# Tuning an antibody Fv against a Pseudonocardia DUF2283 protein

The target, a DUF2283 domain-containing protein from an unclassified Pseudonocardia: MSVTLELDTSGDVAYLRFERLSADDARRVRTALVEDRQGVMYGALDFENEGKGRMVGLEILNASKRLPGRWLSEGENGE

The starting Fv: VH: QVQLLESGAVLARPGTSVKISCKASGFTLTSHDMHWVKQRPGQGLEWIGGNMPRLGVEMYDPKFQGRVTITADTSTSTVFMELSSLRSEDTAVYYCARQENYNFDYWGQGTLVTVSS VL: DIQMTQSPSSLSASVGDRVTITCKASQDILKVLSWYQQKPEKAPKSLIYYANKLADGVPSRFSGSGSGTDYTLTISSLQPEDFATYYCLQAGNAIHTFGGGTKVEIK

Here is the predicted structure of the unmutated complex.
């Protein structure tokens, strides 16, 4: 089992997925915005709306600025 | 630049099925959730469902569950919606929309489906 | 599933008026709400996303606010080109829901 990272270079957005869901489980997913105190948007967290609130995935805005350079072009393979 | 081009208008008989398409250009289809929205003449917008690669699922409003199938063909960069068992209240314009930042930022031009008895 | 109640269903206002439109969700949607403008026989156009972020190219007279279950679209000084129908959309869960719409007529 692995974490996957998908990059959209045209929109400069990345999505980090922790697990795939069935349609039934996806109906329970909620989304929370990730902002600083000034309202600057960093991304959004998708989480399961039951029990422990487990993280499903994370949308990362401005991926080229916010991810380590080794994740974007070369270096380490992260899954 | 992002464009969504929908297939042409359809005239259908009750009880049959229709499959309409939305060809995407200017972005990678698998990086975005893609949605279908219904609008009956003179009425409001109604969310039908979406192809959601970020969650790895297709989701549907319960009103349409069982009659609608949304699929994507990444090789042609096209999203489809098939609606079965057509009836008169399915006469509507059907829009496809791209989602980014949980916002429908680009929309197709709309496909008119007319169901005549 | 989340219900959205949008009000009013229609309103008439004069050029220069301040117009407010509200959407109420049946449960907390964590500001994952967007607003759209639609003119007759046209596809909708994005105005506001994340409750209060202005979409590109949208005039600054449009603004959004709210949190939890209560959200508002405001047009600070209504212009003739703002004659349209407005819709909110919640995307706080995988099943998305539009509000019923508000038709704004310029008198």
């Amino acid at each position: 089992m692995s974490v996957t990272l998908e990059l959209d270079t045209s929109g400069d957005v990345a999505y980090l997925r922790f697990e795939r869901l069935s349609a039934d489980d996806a109906r329970r997913v909620r989304t929370a915005l990730v902002e600083d105190r000034q309202g600057v948007m960093y991304g959004a967290l998708d989480f399961e709306n039951e029990g422990k609130g487990r993280m499903v995935g994370l949308e990362i805005l401005n991926a080229s600025k916010r991810l380590p350079g080794r994740w974007l072009s070369e270096g380490e393979n992260g899954e | 630049q992002v464009q969504l081009l929908e297939s042409g208008a359809v005239l259908a008989r009750p009880g049959t099925s229709v499959k309409i398409s939305c060809k995407a250009s200017g972005f990678t289809l698998t990086s975005h959730d893609m949605h279908w929205v219904k609008q009956r003449p003179g009425q409001g917008l109604e969310w039908i469902g979406g192809n959601m690669p970020r969650l790895g699922v297709e989701m549907y409003d319960p009103k349409f569950q069982g009659r609608v199938t949304i699929t994507a063909d990444t090789s042609t960069s096209t999203v489809f919606m098939e609606l079965s068992s057509l009836r008169s209240e399915d006469t509507a314009v059907y829009y496809c929309a791209r989602q980014e930042n949980y916002n429908f930022d680009y929309w197709g031009q709309g496909t008119l489906v007319t169901v005549s008895s | 599933d989340i219900q959205m109640t949008q009000s009013p269903s229609s309103l008439s206002a004069s050029v220069g008026d301040r117009v407010t439109i509200t959407c109420k969700a049946s449960q907390d949607i964590l500001k994952v709400l967007s607003w759209y403008q639609q003119k007759p026989e046209k596809a909708p156009k994005s105005l506001i996303y994340y409750a209060n972020k202005l979409a590109d190219g949208v005039p600054s007279r449009f603004s959004g606010s709210g949190s939890g279950t209560d959200y508002t679209l405001t047009i600070s000084s209504l212009q003739p080109e703002d004659f349209a129908t407005y819709y909110c959309l919640q995307a706080g869960n995988a099943i998305h829901t539009f509000g019923g719409g508000t038709k704004v007529e310029i008198k």

The site centered on target strands carrying a hydrophobic patch (A32, L33, A44, F47) and several acids (D8, E35, D46, E59), flanked by a helix bearing A23, A26 and R27. At the start, VH CDR-H2 lay against that helix and target Y15 and R17, while the VL loops followed target R30 through E35.

Residues are numbered sequentially along each chain, and the parent sequence means the best design so far. All structures here were modeled, so every effect on binding is a prediction rather than a measurement.

## Round 1: VH L55F + VL G92S

VH L55F + VL G92S scored level with the parent sequence and was not kept. In CDR-H2, the phenylalanine turned glancing contacts into packing against target L21, A26, V29 and D46, with a backbone hydrogen bond to L21, although VH V57 lost target A26. The CDR-L3 serine hydrogen-bonded to target R30, which glycine had already reached through its backbone.

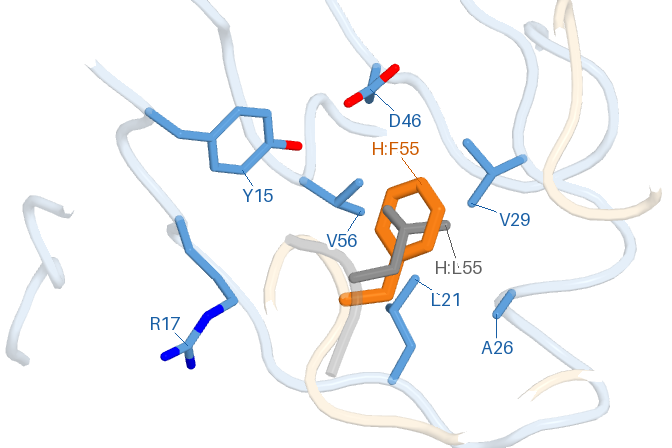
VH L55F near target L21, A26, V29 and D46, with the old side chain gray, the new one orange and target residues blue. Each close-up shows one of several predicted models, with close polar atoms joined by dashes; the description keeps to bonds found in a majority of the models.

## Round 2: VH F27P

VH F27P was predicted to leave binding essentially unchanged, so the parent sequence stayed. Neither residue at this CDR-H1 position made a lasting contact with the target.

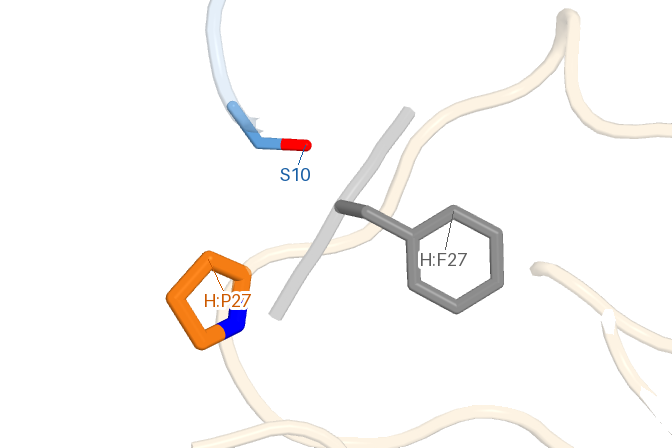
VH F27P, shown with target S10.

## Round 3: VH R54Q + VL L30N

VH R54Q + VL L30N was predicted to diminish binding and was dropped. VH R54, in CDR-H2, had rested on target Y15 and made a backbone hydrogen bond to R17, while VL L30, in CDR-L1, had covered target A32 and F47. The variant could not be placed reliably. Losing a charge or putting an amide on a hydrophobic patch could each have been responsible.

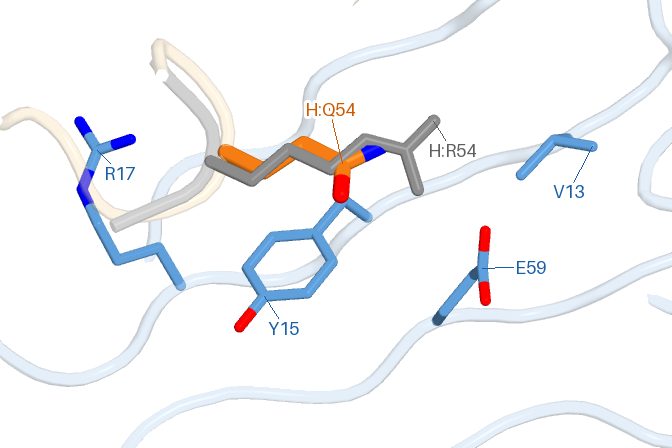
VH R54Q beside target Y15, R17 and E59.

## Round 4: VH F27L

With VH F27L, the score hardly moved and the parent sequence stood. Leucine also stayed clear of the target, and a new backbone hydrogen bond between VL A94 and target V29 brought no evident benefit.

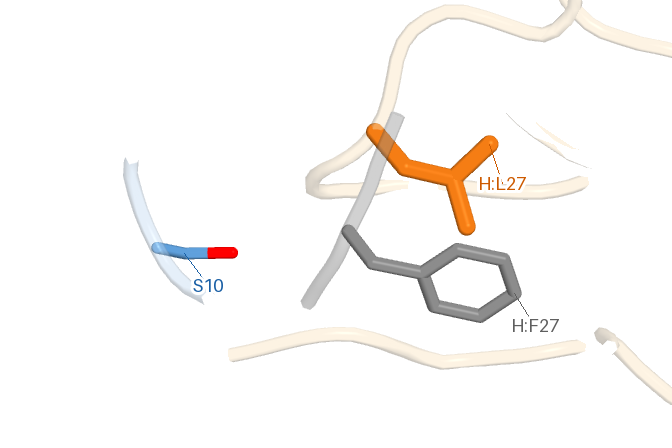
VH F27L, shown with target S10.

## Round 5: VL L30Y + V32I

VL L30Y + V32I was predicted to boost binding and became the parent sequence. Tyrosine kept leucine's contacts with target A32 and F47, and isoleucine added target A32 to valine's T31 and L33. The larger CDR-L1 side chains probably covered the patch more fully, though their contributions could not be separated.

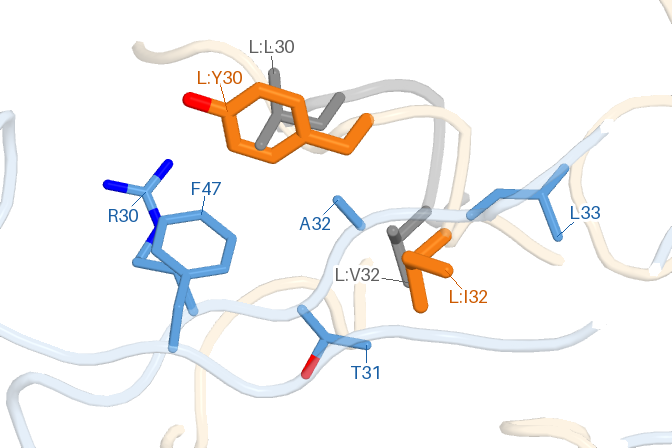
VL L30Y + V32I against target T31, A32, L33 and F47.

## Round 6: VL N93A

VL N93A scored above the parent sequence and was carried forward. The CDR-L3 asparagine had only grazed target R27, V29 and R30, whereas alanine packed against R30. VL D28 lost its backbone hydrogen bond to that arginine. Perhaps a small nonpolar group fitted better than an amide with no partner on the target.

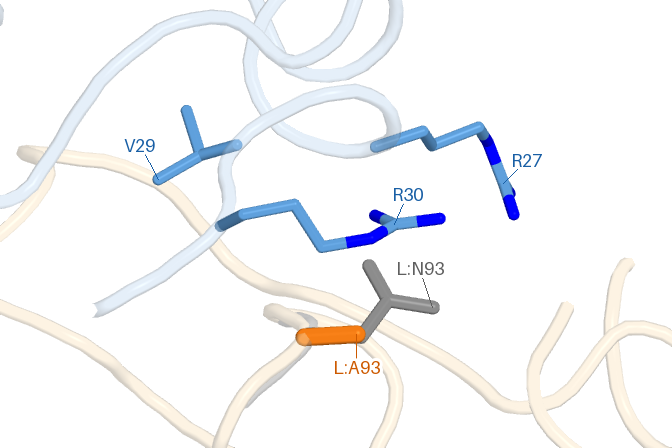
VL N93A near target R27, V29 and R30.

## Round 7: VH R54L + VL Y30T

The pair VH R54L + VL Y30T was predicted to destabilize the complex and was set aside. In the parent sequence, VH R54 now also formed a salt bridge with target D46. Leucine lost that and the Y15 contact, keeping only the backbone bond to R17. Threonine still touched target A32 and hydrogen-bonded to the T31 backbone, but gave up tyrosine's F47 contact and backbone bond with L33. Either loss could have mattered.

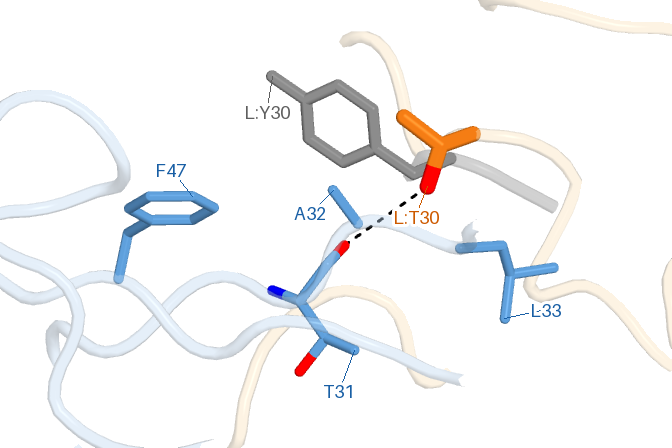
VL Y30T beside target T31, A32, L33 and F47.

## Round 8: VH R54Y

VH R54Y scored far below the parent sequence and was rejected. No dependable binding pose emerged. This single swap tied the loss to position 54: a tyrosine ring might pack against target Y15, but it cannot supply a positive charge for D46, which was probably the problem.

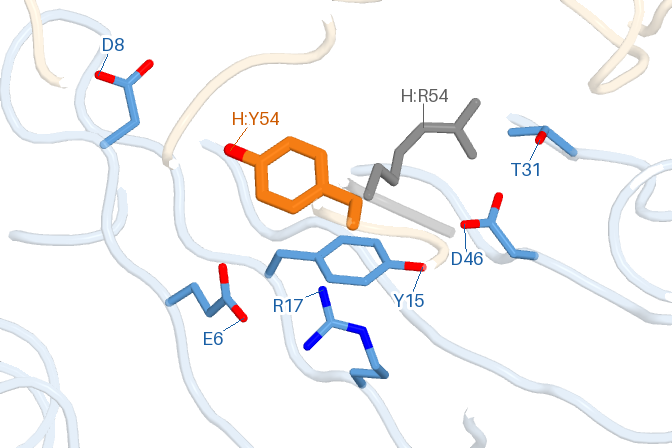
VH R54Y among target D8, Y15, R17 and D46.

## Round 9: VH R54Q + G56D + VL I32F

VH R54Q + G56D + VL I32F was predicted to diminish binding sharply and was discarded. Again the pose was uncertain. Besides removing the salt bridge to target D46, the swaps put an acid where glycine had skimmed target R17 and L21, and a ring where isoleucine had fitted against target T31, A32 and L33. Arginine loss was a likely contributor.

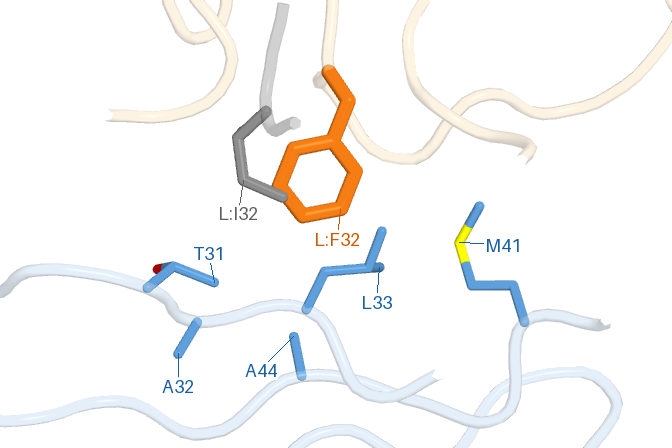
VL I32F near target T31, A32 and L33.

## Round 10: VL Y30F + G92N

VL Y30F + G92N scored below the parent sequence, which was retained. Phenylalanine merely brushed target T31 and L33, losing tyrosine's hold on A32 and F47 and its backbone bond with L33. Asparagine added a hydrogen bond to the target T31 backbone. The lost packing seemed the likelier cause, but the tyrosine hydroxyl was not tested alone.

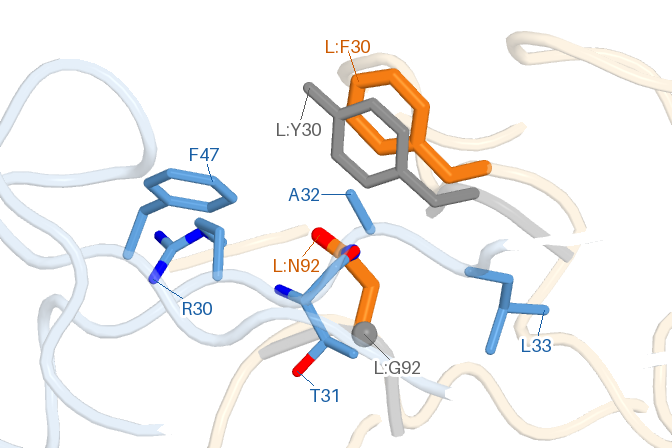
VL Y30F + G92N along target R30 to L33, with F47 nearby.

## Round 11: VH N101H + VL G92S

VH N101H + VL G92S was predicted to stabilize the complex, and both swaps were kept. In CDR-H3, histidine replaced marginal contacts with packing against target V13 and a hydrogen bond to E59. Serine kept glycine's backbone bond with target T31 and added hydrogen bonds to R30 and the T31 backbone. VL D28 and Y30 also engaged target R30, while VL A93 let go. The serine had brought no net gain in round 1, so the benefit may have depended on histidine or the changed background.

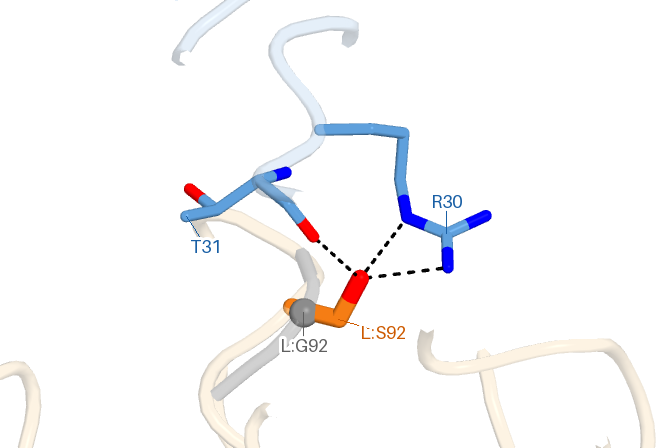
VL G92S beside target R30 and T31.

## Round 12: VH R54V + VL Y50W

A large drop in binding was predicted for VH R54V + VL Y50W, and neither swap was kept. Valine preserved the contacts with target Y15 and R17 but lost the D46 salt bridge. In CDR-L2, tryptophan still lay against target L33, M41 and L61, but lost tyrosine's A44 contact and E59 hydrogen bond. Hydrophobic contact apparently could not replace the polar links to these acids.

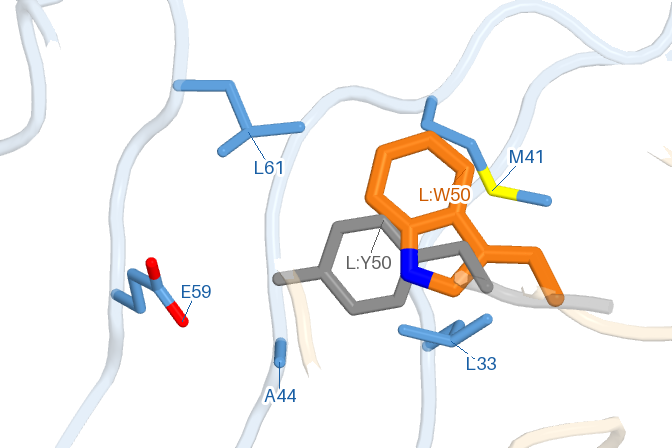
VL Y50W among target L33, M41, A44, E59 and L61.

## Round 13: VH Y102A + VL I32V + I95V

VH Y102A + VL I32V + I95V scored above the parent sequence and replaced it. The CDR-H3 alanine gave up tyrosine's packing against target T31, A44 and E59 and its hydrogen bond to D46. However, VH R54 now formed salt bridges with both target D46 and E59, while VH H101 lost its E59 bond. Removing the ring may have made room for the arginine, though no swap was isolated. VL V32, back to its starting identity, lost target L33, and VL V95 remained only loosely near target R27.

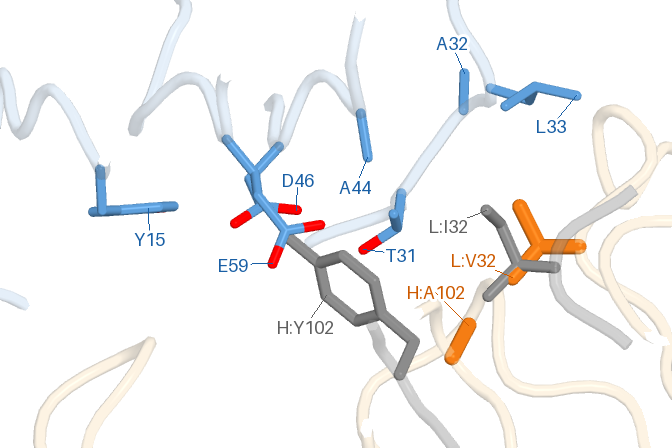
VL I32V + VH Y102A near target T31, A32, L33, D46 and E59.

## Round 14: VH S31D + P53F

VH S31D + P53F was predicted to diminish binding, leaving the parent sequence in place. The CDR-H1 aspartate gained hydrogen bonds to target T9 but put a negative charge beside D8. Phenylalanine simply retained proline's backbone bond to target R17, and neighboring VH R54 lost its D46 salt bridge. Charge repulsion or a shifted CDR-H2 could explain the result.

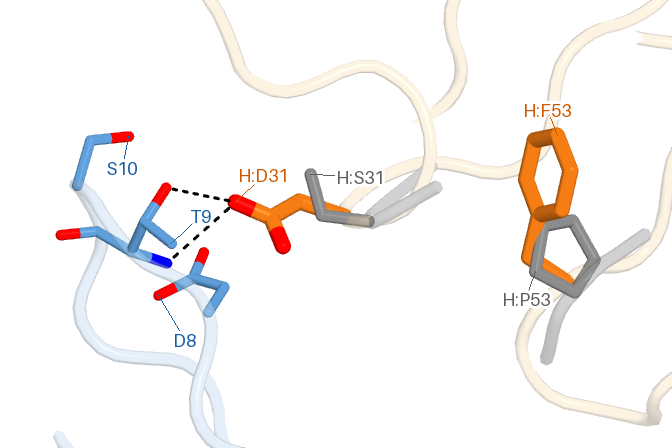
VH S31D + P53F with target D8, T9 and S10.

## Round 15: VH R54S + L55M

VH R54S + L55M scored far below the parent sequence and went no further. Serine kept the backbone bond to target R17 but lost Y15 and the salt bridges to D46 and E59. Methionine added target A26 to leucine's V29 contact, probably too little to offset the missing arginine.

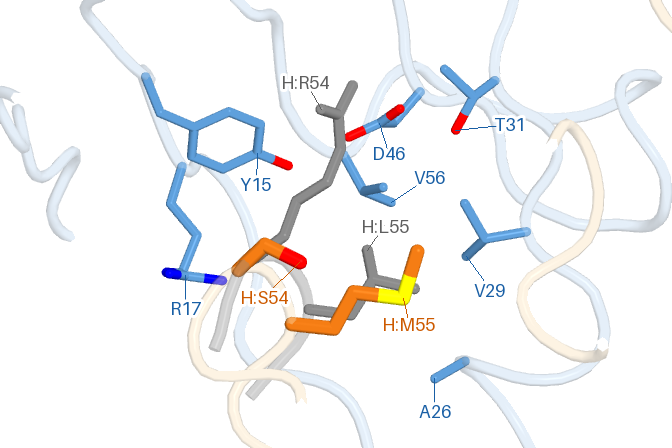
VH R54S + L55M near target Y15, R17, A26, V29 and D46.

## Round 16: VH E58S + VL V32I + Y49S

VH E58S + VL V32I + Y49S was predicted to destabilize the complex and was not adopted. VH E58, in CDR-H2, had scarcely reached target A23, and serine made no lasting contact. Isoleucine regained target L33, but the framework swap at VL 49 removed a ring from target M41. Elsewhere, VH R54 lost target E59 and VL Y30 lost target F47. Since isoleucine had been part of a gain in round 5, it was hard to blame on its own.

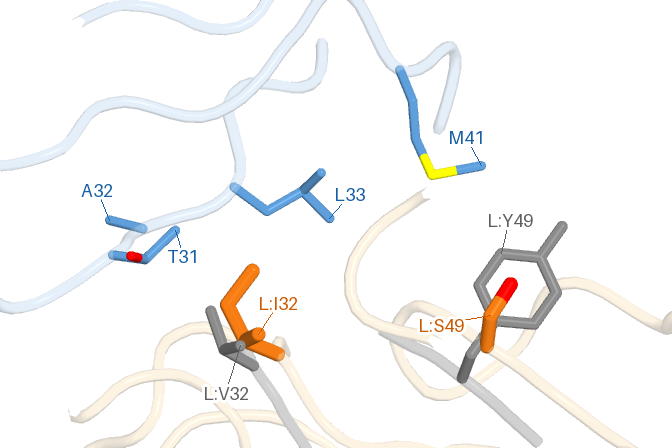
VL V32I + Y49S beside target T31, A32, L33 and M41.

## Round 17: VH H32Y + G56R + VL A94F

VH H32Y + G56R + VL A94F was predicted to diminish binding greatly and was rejected. All three positions had been marginal. The CDR-H1 tyrosine now hydrogen-bonded to target D8 and S10, and the CDR-L3 phenylalanine packed against target A26 and V29. VH R56 paired with target E6 but sat close to R17 and R20, while VH R54 traded its D46 salt bridge for one with target D8. Repulsion and that rearrangement plausibly outweighed the new contacts.

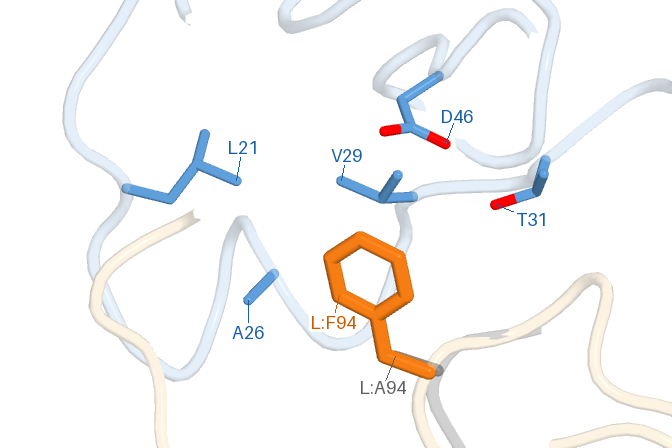
VL A94F near target L21, A26 and V29.

## What the target wants

The best design came from round 13 and scored far above the start, with a confidently modeled interface. It carried VH N101H + Y102A and VL L30Y + G92S + N93A + I95V.

Its sequence: VH: QVQLLESGAVLARPGTSVKISCKASGFTLTSHDMHWVKQRPGQGLEWIGGNMPRLGVEMYDPKFQGRVTITADTSTSTVFMELSSLRSEDTAVYYCARQEHANFDYWGQGTLVTVSS VL: DIQMTQSPSSLSASVGDRVTITCKASQDIYKVLSWYQQKPEKAPKSLIYYANKLADGVPSRFSGSGSGTDYTLTISSLQPEDFATYYCLQASAAVHTFGGGTKVEIK

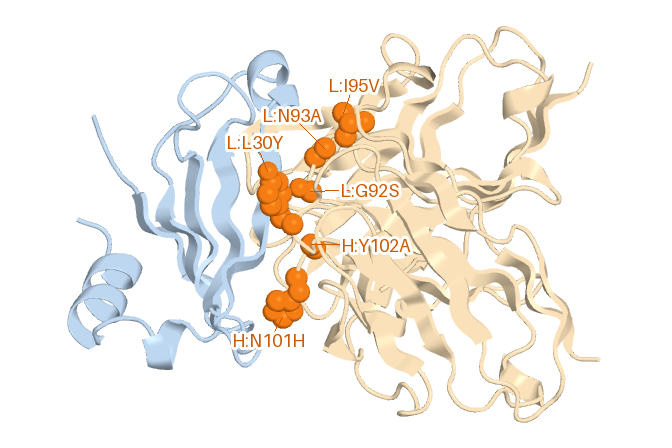
The final complex, with the target pale blue, the Fv pale orange and side chains that differ from the start as orange spheres.

Above all, the predictions favored arginine at VH 54, lying against target Y15 and pairing with D46 and E59. Every variant that replaced it scored lower, although only tyrosine was tested alone. Nearby, the best design had histidine at VH 101 against target L61 and a small residue at VH 102, with hydrophobic VH L55, V57 and M59 covering target V29 and the helix.

On VL, the predictions favored tyrosine at 30 over target A32 and F47, valine or isoleucine at 32, and tyrosines at 49 and 50 around target M41. VL K31 and K53 complemented target E35. Small residues suited CDR-L3, with serine at 92 hydrogen-bonding to target R30 and T31, and alanine at 93.

The combined swaps suggested avoiding an acid beside target D8, a base beside target R17 and R20, and extra contacts that come at the cost of the VH R54 salt bridges.